Side-chain replacements in a minibinder directed at ATP synthase subunit delta

A phenylalanine in a loop is the most distinctive residue of this site on ATP synthase subunit delta from the Bacteroidota/Chlorobiota group, and hydrophobic side chains of an 87-residue minibinder gather around it. All structures and effects on binding described here are computed, not measured.

Target sequence, which may be one domain of the protein: MFFSKVAVKYASTLYSEMGTGEKAKAIYEDVEGILGVFDASDDLCRVIGSPVFRESDKLAILVKIFSGKVDDSLVRFIEFLGIRDRISFTREIFAAFIAVADRETGYKNLELASAFDLGDAEVEKLKKELEDYFKCKLKVKVTTDPALLGGFVAKTDEVIVDASVKNQLEKLRKTFGSAGVSLNKF

Starting binder sequence: GKSYLEEEQEEFEFVKRLVEIIAPRISGKLKELMLKKLGIQKELIDLKEKNKDKEVDPDLMSEIMKIKMRQGEALNEIVEQYKKDNQ

The predicted pose of the binder on its target:
Amino acid sequence: MFFSKVAVKYASTLYSEMGTGEKAKAIYEDVEGILGVFDASDDLCRVIGSPVFRESDKLAILVKIFSGKVDDSLVRFIEFLGIRDRISFTREIFAAFIAVADRETGYKNLELASAFDLGDAEVEKLKKELEDYFKCKLKVKVTTDPALLGGFVAKTDEVIVDASVKNQLEKLRKTFGSAGVSLNKF
Amino acid sequence: GKSYLEEEQEEFEFVKRLVEIIAPRISGKLKELMLKKLGIQKELIDLKEKNKDKEVDPDLMSEIMKIKMRQGEALNEIVEQYKKDNQ
């Protein structure tokens, strides 16, 4: 994911001021909540990004939504963005903050496609095993994909582990296809 | 770096642990078939390890291909059982 230089600068500053220390987890969760509100409202995104609305009006909207709902320091940061005429960057800045925080704490995003529906207990056990295998902390997103015919695919931005039955059958087809052995068999 | 065979062994052990974790979510028959397939994979890994410092001759290649045919049969059994369990 690519962020503008403006977003990276403000996100790095926010991280150094609030993203570490005793409050770091609470700030991180509050920023996720802010991004969730943007994700849920096309109208909010449109207003905040539009040059038609005054900076003061955009600021008033964001302060009204988030005051009392997130840590006060985040509201003050939004007000600071207003002073710098950067309200239109609010969503991107907070998204960049999450990316900075994830990188600094060693978290990686992992997409896990499973042929089987998994419960919370299995997901937690799998997350632990995946963290041991990839040697890093993970934020795991789980989906169910019956096309795998069994097994799973674990994917990060750097590595794919494809332990699906579909993949294993395809590998065997390649082994037997060049030798003239029947492929319609497995 | 790790050798191809070392990576294969690590992946095998990882997948085996994951099968045990998902066991409550799959039928007992499907679990049995998945463990059978893992056992065949272990046979292949062990054969490769035993012969890692040798050139592959026709007898070794024949043995490898027989194990790979058994892997394909086991995988087909898994697919059939998976489809039954998800009807």

That phenylalanine, target F116, meets binder I22, I26, L30, M34 and Y82. Helix 1 of the starting binder also lies along the target helix that carries E122 through Y133, while helix 3 covers target L149 and the stretch from V165 to F176. All replacements are made in the binder, each time on the best design so far.

Mutant 1. If the binder takes on I21V and M34V, its engagement with the target is predicted to be severely impaired. In the starting design, binder I21 rests against target E122, K125, L126 and E129, and M34 in helix 2 reaches F116. The mutant cannot be placed reliably on the target. Valine is still hydrophobic but shorter, so lost reach at either position is a plausible cause. The starting design is retained.

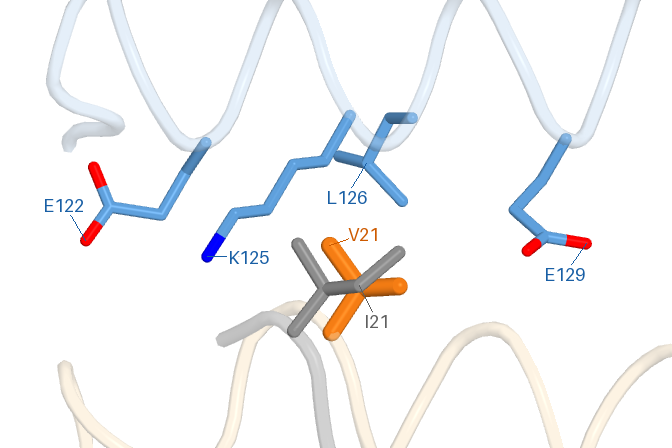
Binder I21V beside target E122, K125, L126 and E129, with the old side chain gray, the new one orange and target residues blue. Each close-up shows one of several predicted models, with close polar atoms joined by dashes; the discussion ignores those that don't recur across predictions.

Mutant 2. The mutant with V15T and E73D is expected to bind about as tightly as the best design so far. Binder V15 only grazes target A163, as E73 does F186, and neither new residue keeps a steady contact. These marginal contacts appear to contribute little, and neither replacement is carried forward.

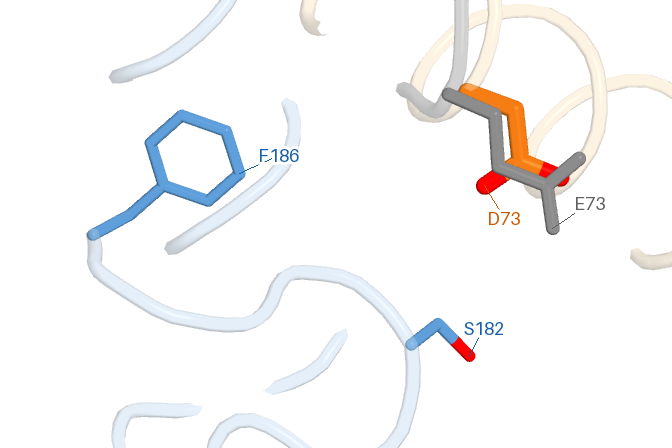
Binder E73D with target S182 and F186.

Mutant 3. The R25M and L75F mutant, set against the best design so far, is predicted to be a much weaker binder. Binder R25 forms a salt bridge with target E122, and L75 in helix 3 fits against V165, Q168 and L169. Methionine gives up the charge, and phenylalanine puts a rigid ring where it may not fit. No dependable complex emerges to separate these effects, and both replacements are dropped.

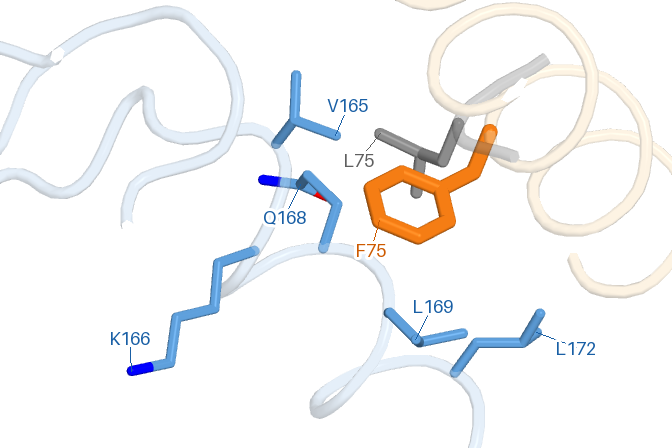
Binder L75F among target V165, Q168, L169 and L172.

Mutant 4. Benchmarked against the best design so far, the F14H and N76I mutant ranks lower for predicted binding. Binder F14 lies against target E129, L130 and Y133, and N76 against the terminal F186. Histidine may be too polar for the surface around L130, and the β-branched isoleucine may sit differently in helix 3, but the new contacts are uncertain. The pair is not kept.

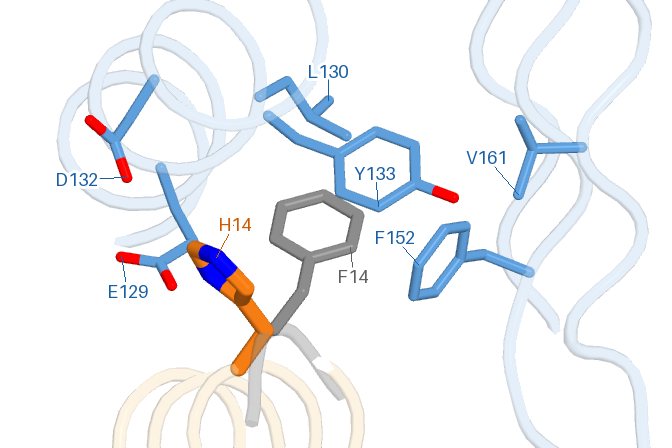
Binder F14H near target E129, L130, Y133 and F152.

Mutant 5. Carrying L18Y and L75Y, the binder forms a modelled interaction that is weaker than that of the best design so far. Binder L18 contacts the hydrophobic target residues L126 and F152, while L75 contacts V165, Q168 and L169. Tyrosine adds bulk and a hydroxyl that is costly to bury without a partner. Either feature could explain why the mutant finds no well-defined position, and both leucines stay.

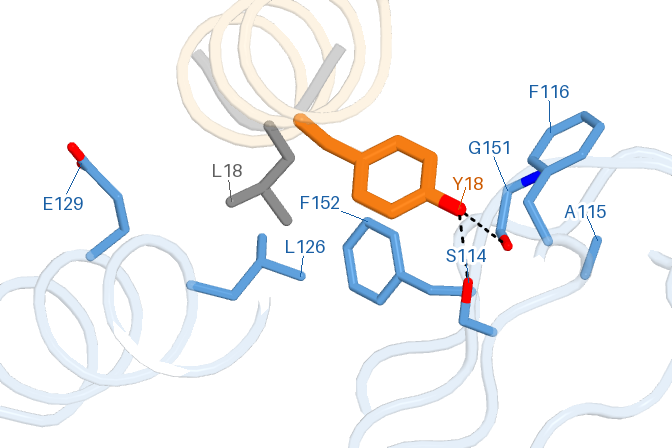
Binder L18Y with target F116, L126, E129 and F152.

Mutant 6. If the binder acquires I21D and I78L, its computed engagement with the target falls steeply. Binder I21 sits by target L126 between the acidic E122 and E129, so aspartate would probably both lose hydrophobic contact and meet repulsion. I78 only brushes target L149 and V165, which makes I78L the less likely cause, although it is not tested alone. The bound arrangement is unresolved, and the starting design stands.

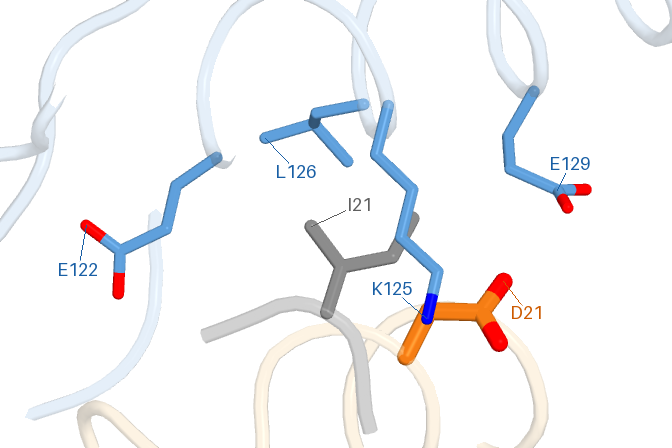
Binder I21D facing target E122, K125, L126 and E129.

Mutant 7. The mutant with I21E and M34G is expected to bind far less tightly than the best design so far. Glutamate is longer than aspartate but brings the same charge toward target E122 and E129. Glycine removes the side chain that meets target F116 and tends to destabilize helices. Both may contribute, though no trustworthy complex is available to confirm it. Neither replacement is retained.

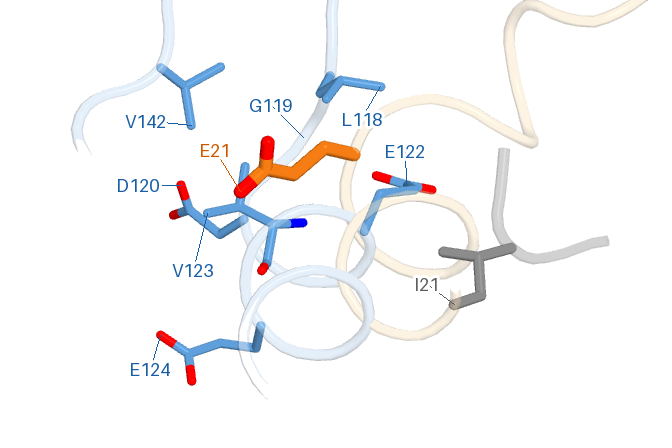
Binder I21E, with the mutant laid onto the earlier design's pose, shown with target L118, E122, V123 and E124.

Mutant 8. The R17K and I22K mutant, compared with the best design so far, is a far weaker binder in the prediction. Binder R17 forms a salt bridge with target E129, which lysine could in principle preserve. I22K is the more drastic change, since it puts a charge where a hydrocarbon side chain meets target F116. That suspicion rests on chemistry, because the mutant's placement is uncertain. The pair is discarded.

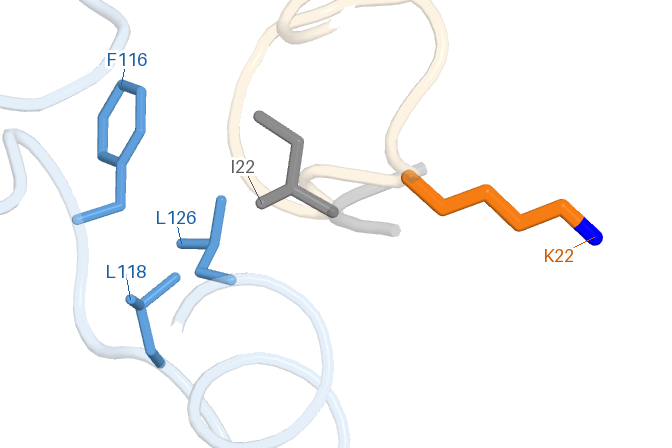
Binder I22K beside target F116, L118 and L126.

Mutant 9. Relative to the best design so far, the R17F and G72I mutant ranks much lower for predicted binding. Phenylalanine cannot reproduce the salt bridge from binder R17 to target E129. Binder G72 lies just within reach of target L172 and F186, where a bulky isoleucine might hold helix 3 away from the surface. No reliable geometry distinguishes these possibilities, and neither replacement is adopted.

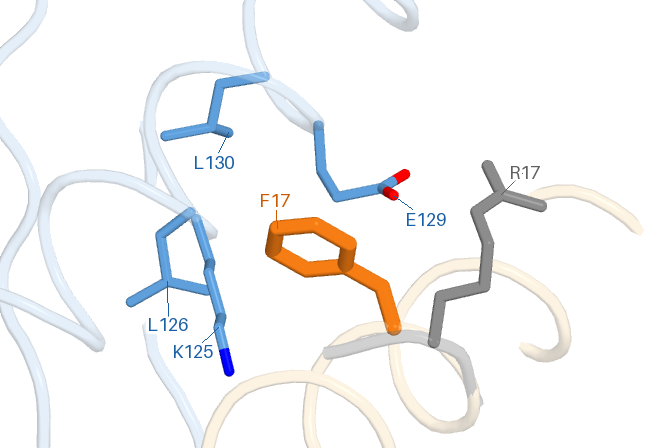
Binder R17F, with the mutant overlaid on the earlier design's pose, near target K125, L126, E129 and L130.

Mutant 10. Carrying Q71D and E73L, the binder forms a predicted interaction that is far weaker than that of the best design so far. Binder Q71 and E73 make only glancing contact with target L172 and F186, respectively, and the mutant has no settled position, so the contacts do not explain the loss. The poor helix propensity of aspartate is one possibility. The starting design remains in place.

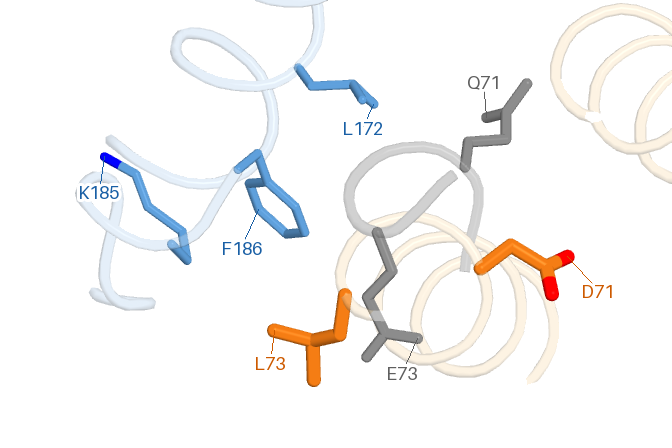
Binder Q71D and E73L, with the mutant laid onto the earlier design's pose, near target L172, K185 and F186.

Mutant 11. If the binder takes on I22Q and K68Y, its engagement with the target is expected to be impaired. Glutamine makes the contact of binder position 22 with target F116 more polar. Tyrosine replaces the flexible chain of K68, which lies along target L172 and F176, with a stiff ring. Either could disturb the fit, but the new complex cannot be modelled with confidence. Both replacements are set aside.

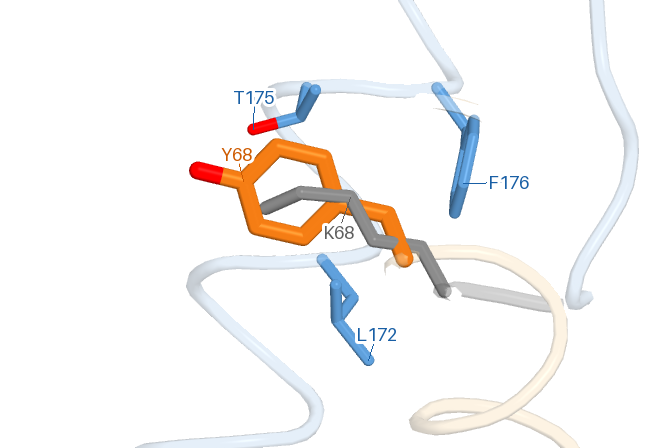
Binder K68Y with target L172, T175 and F176.

Mutant 12. The mutant with F14L and R25L is expected to bind far more tightly than the best design so far. Binder L14 keeps the contacts of F14 with target E129, L130 and Y133. L25 loses the salt bridge to target E122 but still rests against that residue and now also reaches L118. Extending the hydrophobic face of helix 1 may be worth more than the ion pair, although the credit cannot be divided between the leucines. Both are carried forward.

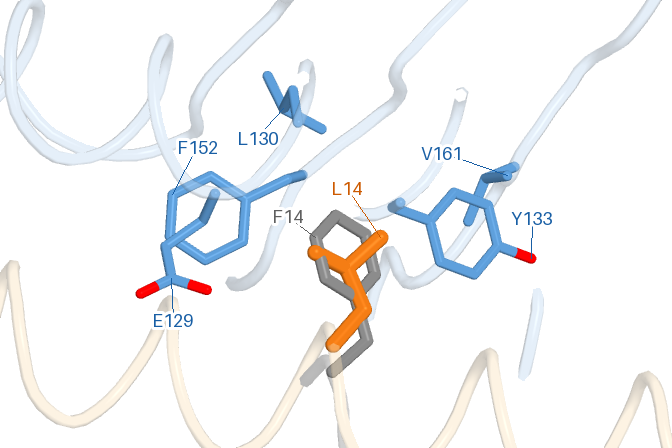
Binder F14L beside target E129, L130, Y133 and F152.

Mutant 13. The E10I and I78T mutant, set against this new best design, is predicted to be a weaker binder. Binder I10 settles against target Y133, which E10 only grazes, and L75 gains contact with target L172. T78 keeps a light touch on target V165 but loses that on L149. The added contacts do not account for the decline; a polar threonine near hydrophobic residues, or the lost glutamate, may outweigh them. The pair is not kept.

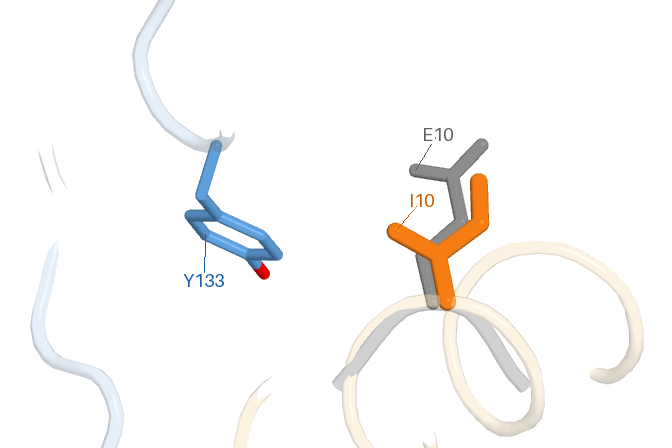
Binder E10I with target Y133.

Mutant 14. Benchmarked against the best design so far, the L18M and M69K mutant ranks higher for predicted binding. Binder M18 retains target L126 and F152 and exchanges contact with E129 for L130, suggesting that its flexible chain follows the hydrophobic surface well. K69 largely gives up the contacts of M69 with target F176 and F186. Meanwhile, binder K48 gains contact with target L183 and F186 and a hydrogen bond to the F186 backbone. The benefit could arise in either region, and both replacements join L14 and L25.

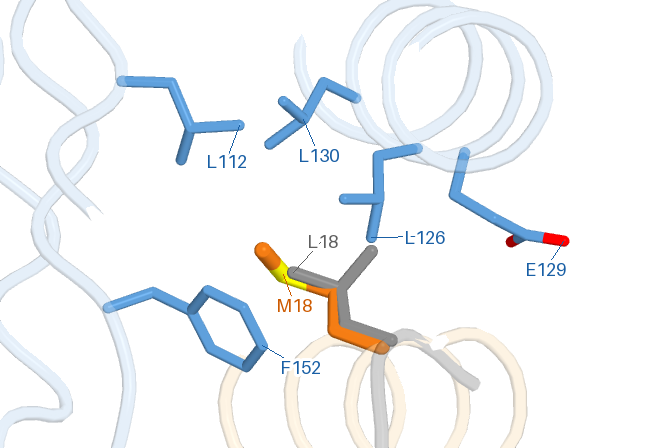
Binder L18M among target L112, L126, L130 and F152.

Mutant 15. Carrying G72A and V79K, the binder forms a computed interaction that roughly matches that of the best design so far. Binder A72 skims target L169 and L172, as glycine does, and also F176. K79 keeps the contact with target L149, presumably through its hydrocarbon stem, and I78 closes against V165. The pair seems tolerated but brings no clear gain and is not adopted.

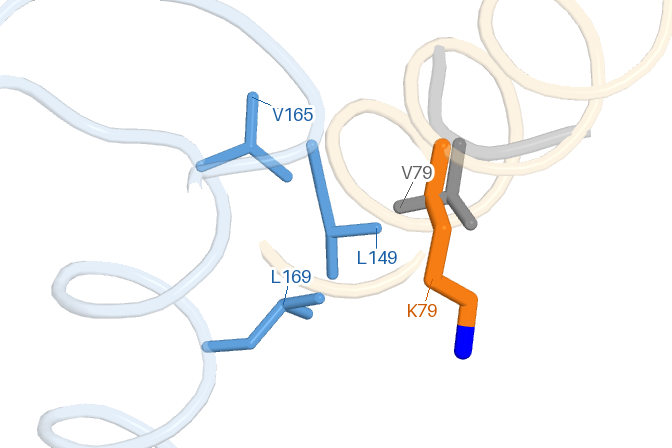
Binder V79K near target L149, V165 and L169.

Mutant 16. If the binder acquires E8Y and Q71L, its engagement with the target is predicted to stay about the same. Binder position 8 has no lasting target contact with either side chain. L71 rests more fully on target L172 than Q71 does, but target F186 loses its contact with binder M61 and its backbone hydrogen bonds to K48 and K68. Gain and loss may offset each other, and the best design so far is unchanged.

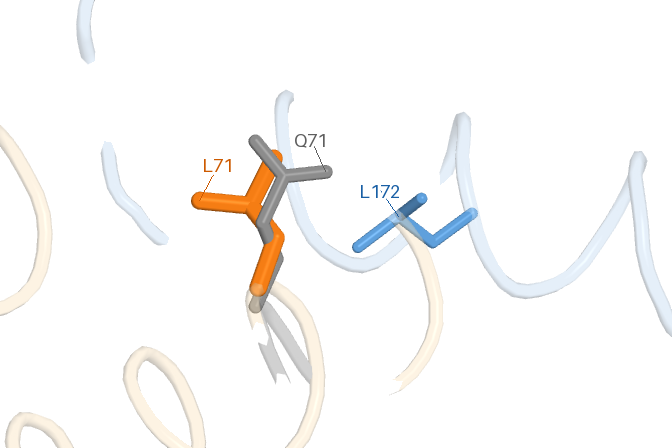
Binder Q71L with target L172.

Mutant 17. The mutant with I22S and K68A is expected to bind less tightly than the best design so far. Binder S22 still meets target F116 but no longer F152, and L30 and M34 also lose F116. A68 contacts target F176 and F186 but lacks lysine's contact with L172 and its hydrogen bond to the F186 backbone, while binder M61 loses F186. The shorter side chains appear to loosen both regions, and neither is retained.

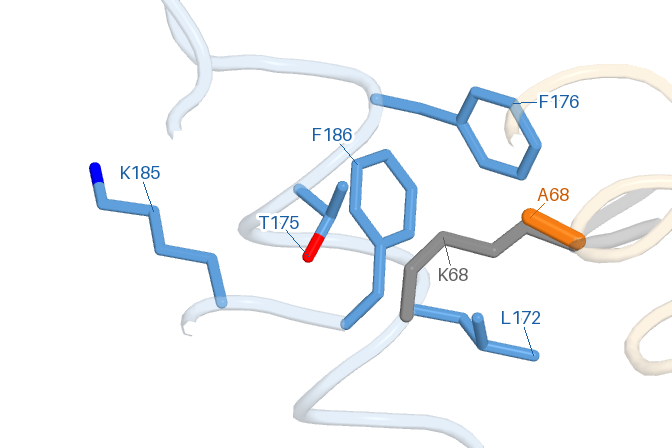
Binder K68A beside target L172, F176, K185 and F186.

Mutant 18. The L14F and L25V mutant, set against the best design so far, is predicted to be a weaker binder. The restored binder F14 adds target F152 to its contacts, and V15 also gains F152, whereas I22 shifts from F152 to L126. V25 keeps target E122 but falls short of L118, and binder K48 loses its hold on F186. The cost may come from shorter reach at position 25, from the larger ring displacing the helix, or from both. The leucines are kept.

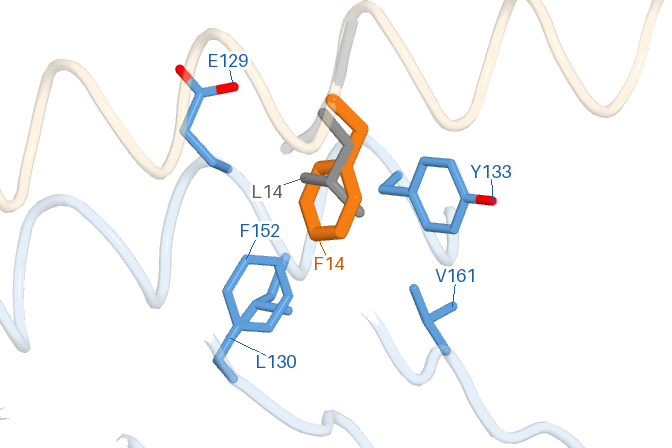
Binder L14F with target E129, L130, Y133 and F152.

The best design overall is mutant 14, which carries F14L, L18M, R25L and M69K. It ranks far above the starting design for predicted binding, and its interface is modelled with confidence.

Final binder sequence: GKSYLEEEQEEFELVKRMVEIIAPLISGKLKELMLKKLGIQKELIDLKEKNKDKEVDPDLMSEIMKIKKRQGEALNEIVEQYKKDNQ

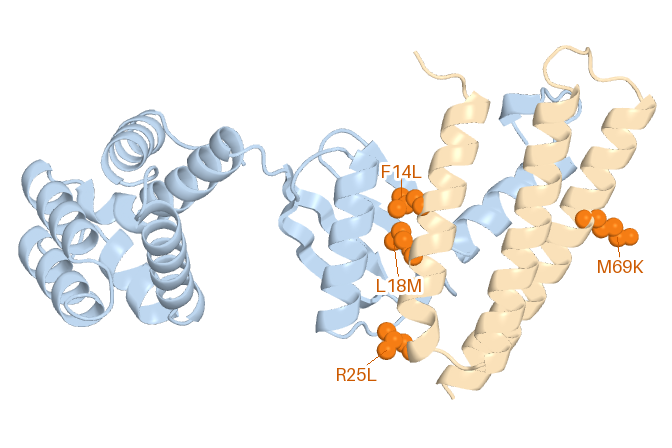
The whole final complex, with the target pale blue, the binder pale orange and the side chains that differ from the start as orange spheres.

The predictions favor a continuous, nonaromatic hydrophobic face on binder helix 1: L14 against target L130 and Y133, M18 against L126, L130 and F152, I21 against L126, I22 against F116 and F152, and L25 reaching L118. Binder I26, L30, M34 and Y82 complete the enclosure of target F116, with Y82 also hydrogen bonding to the backbone of A115. On helix 3, the favored design keeps L75 against target V165 and L169, M65 against F176, and a small residue at position 72. Binder K48 and K68 offer both a hydrocarbon stem and a hydrogen bond to target F186, although those bonds are lost in one mutant without a net predicted cost.

Because the replacements come in pairs, the cautions about single positions are inferences. The predictions disfavor designs with a smaller or acidic residue at binder position 21, a polar or charged one at 22, a shortened side chain at 34, or an aromatic ring at 18 or 75. Extra contacts alone do not ensure better predicted binding; the favored side chains are those whose length and shape suit the hydrophobic patch they face.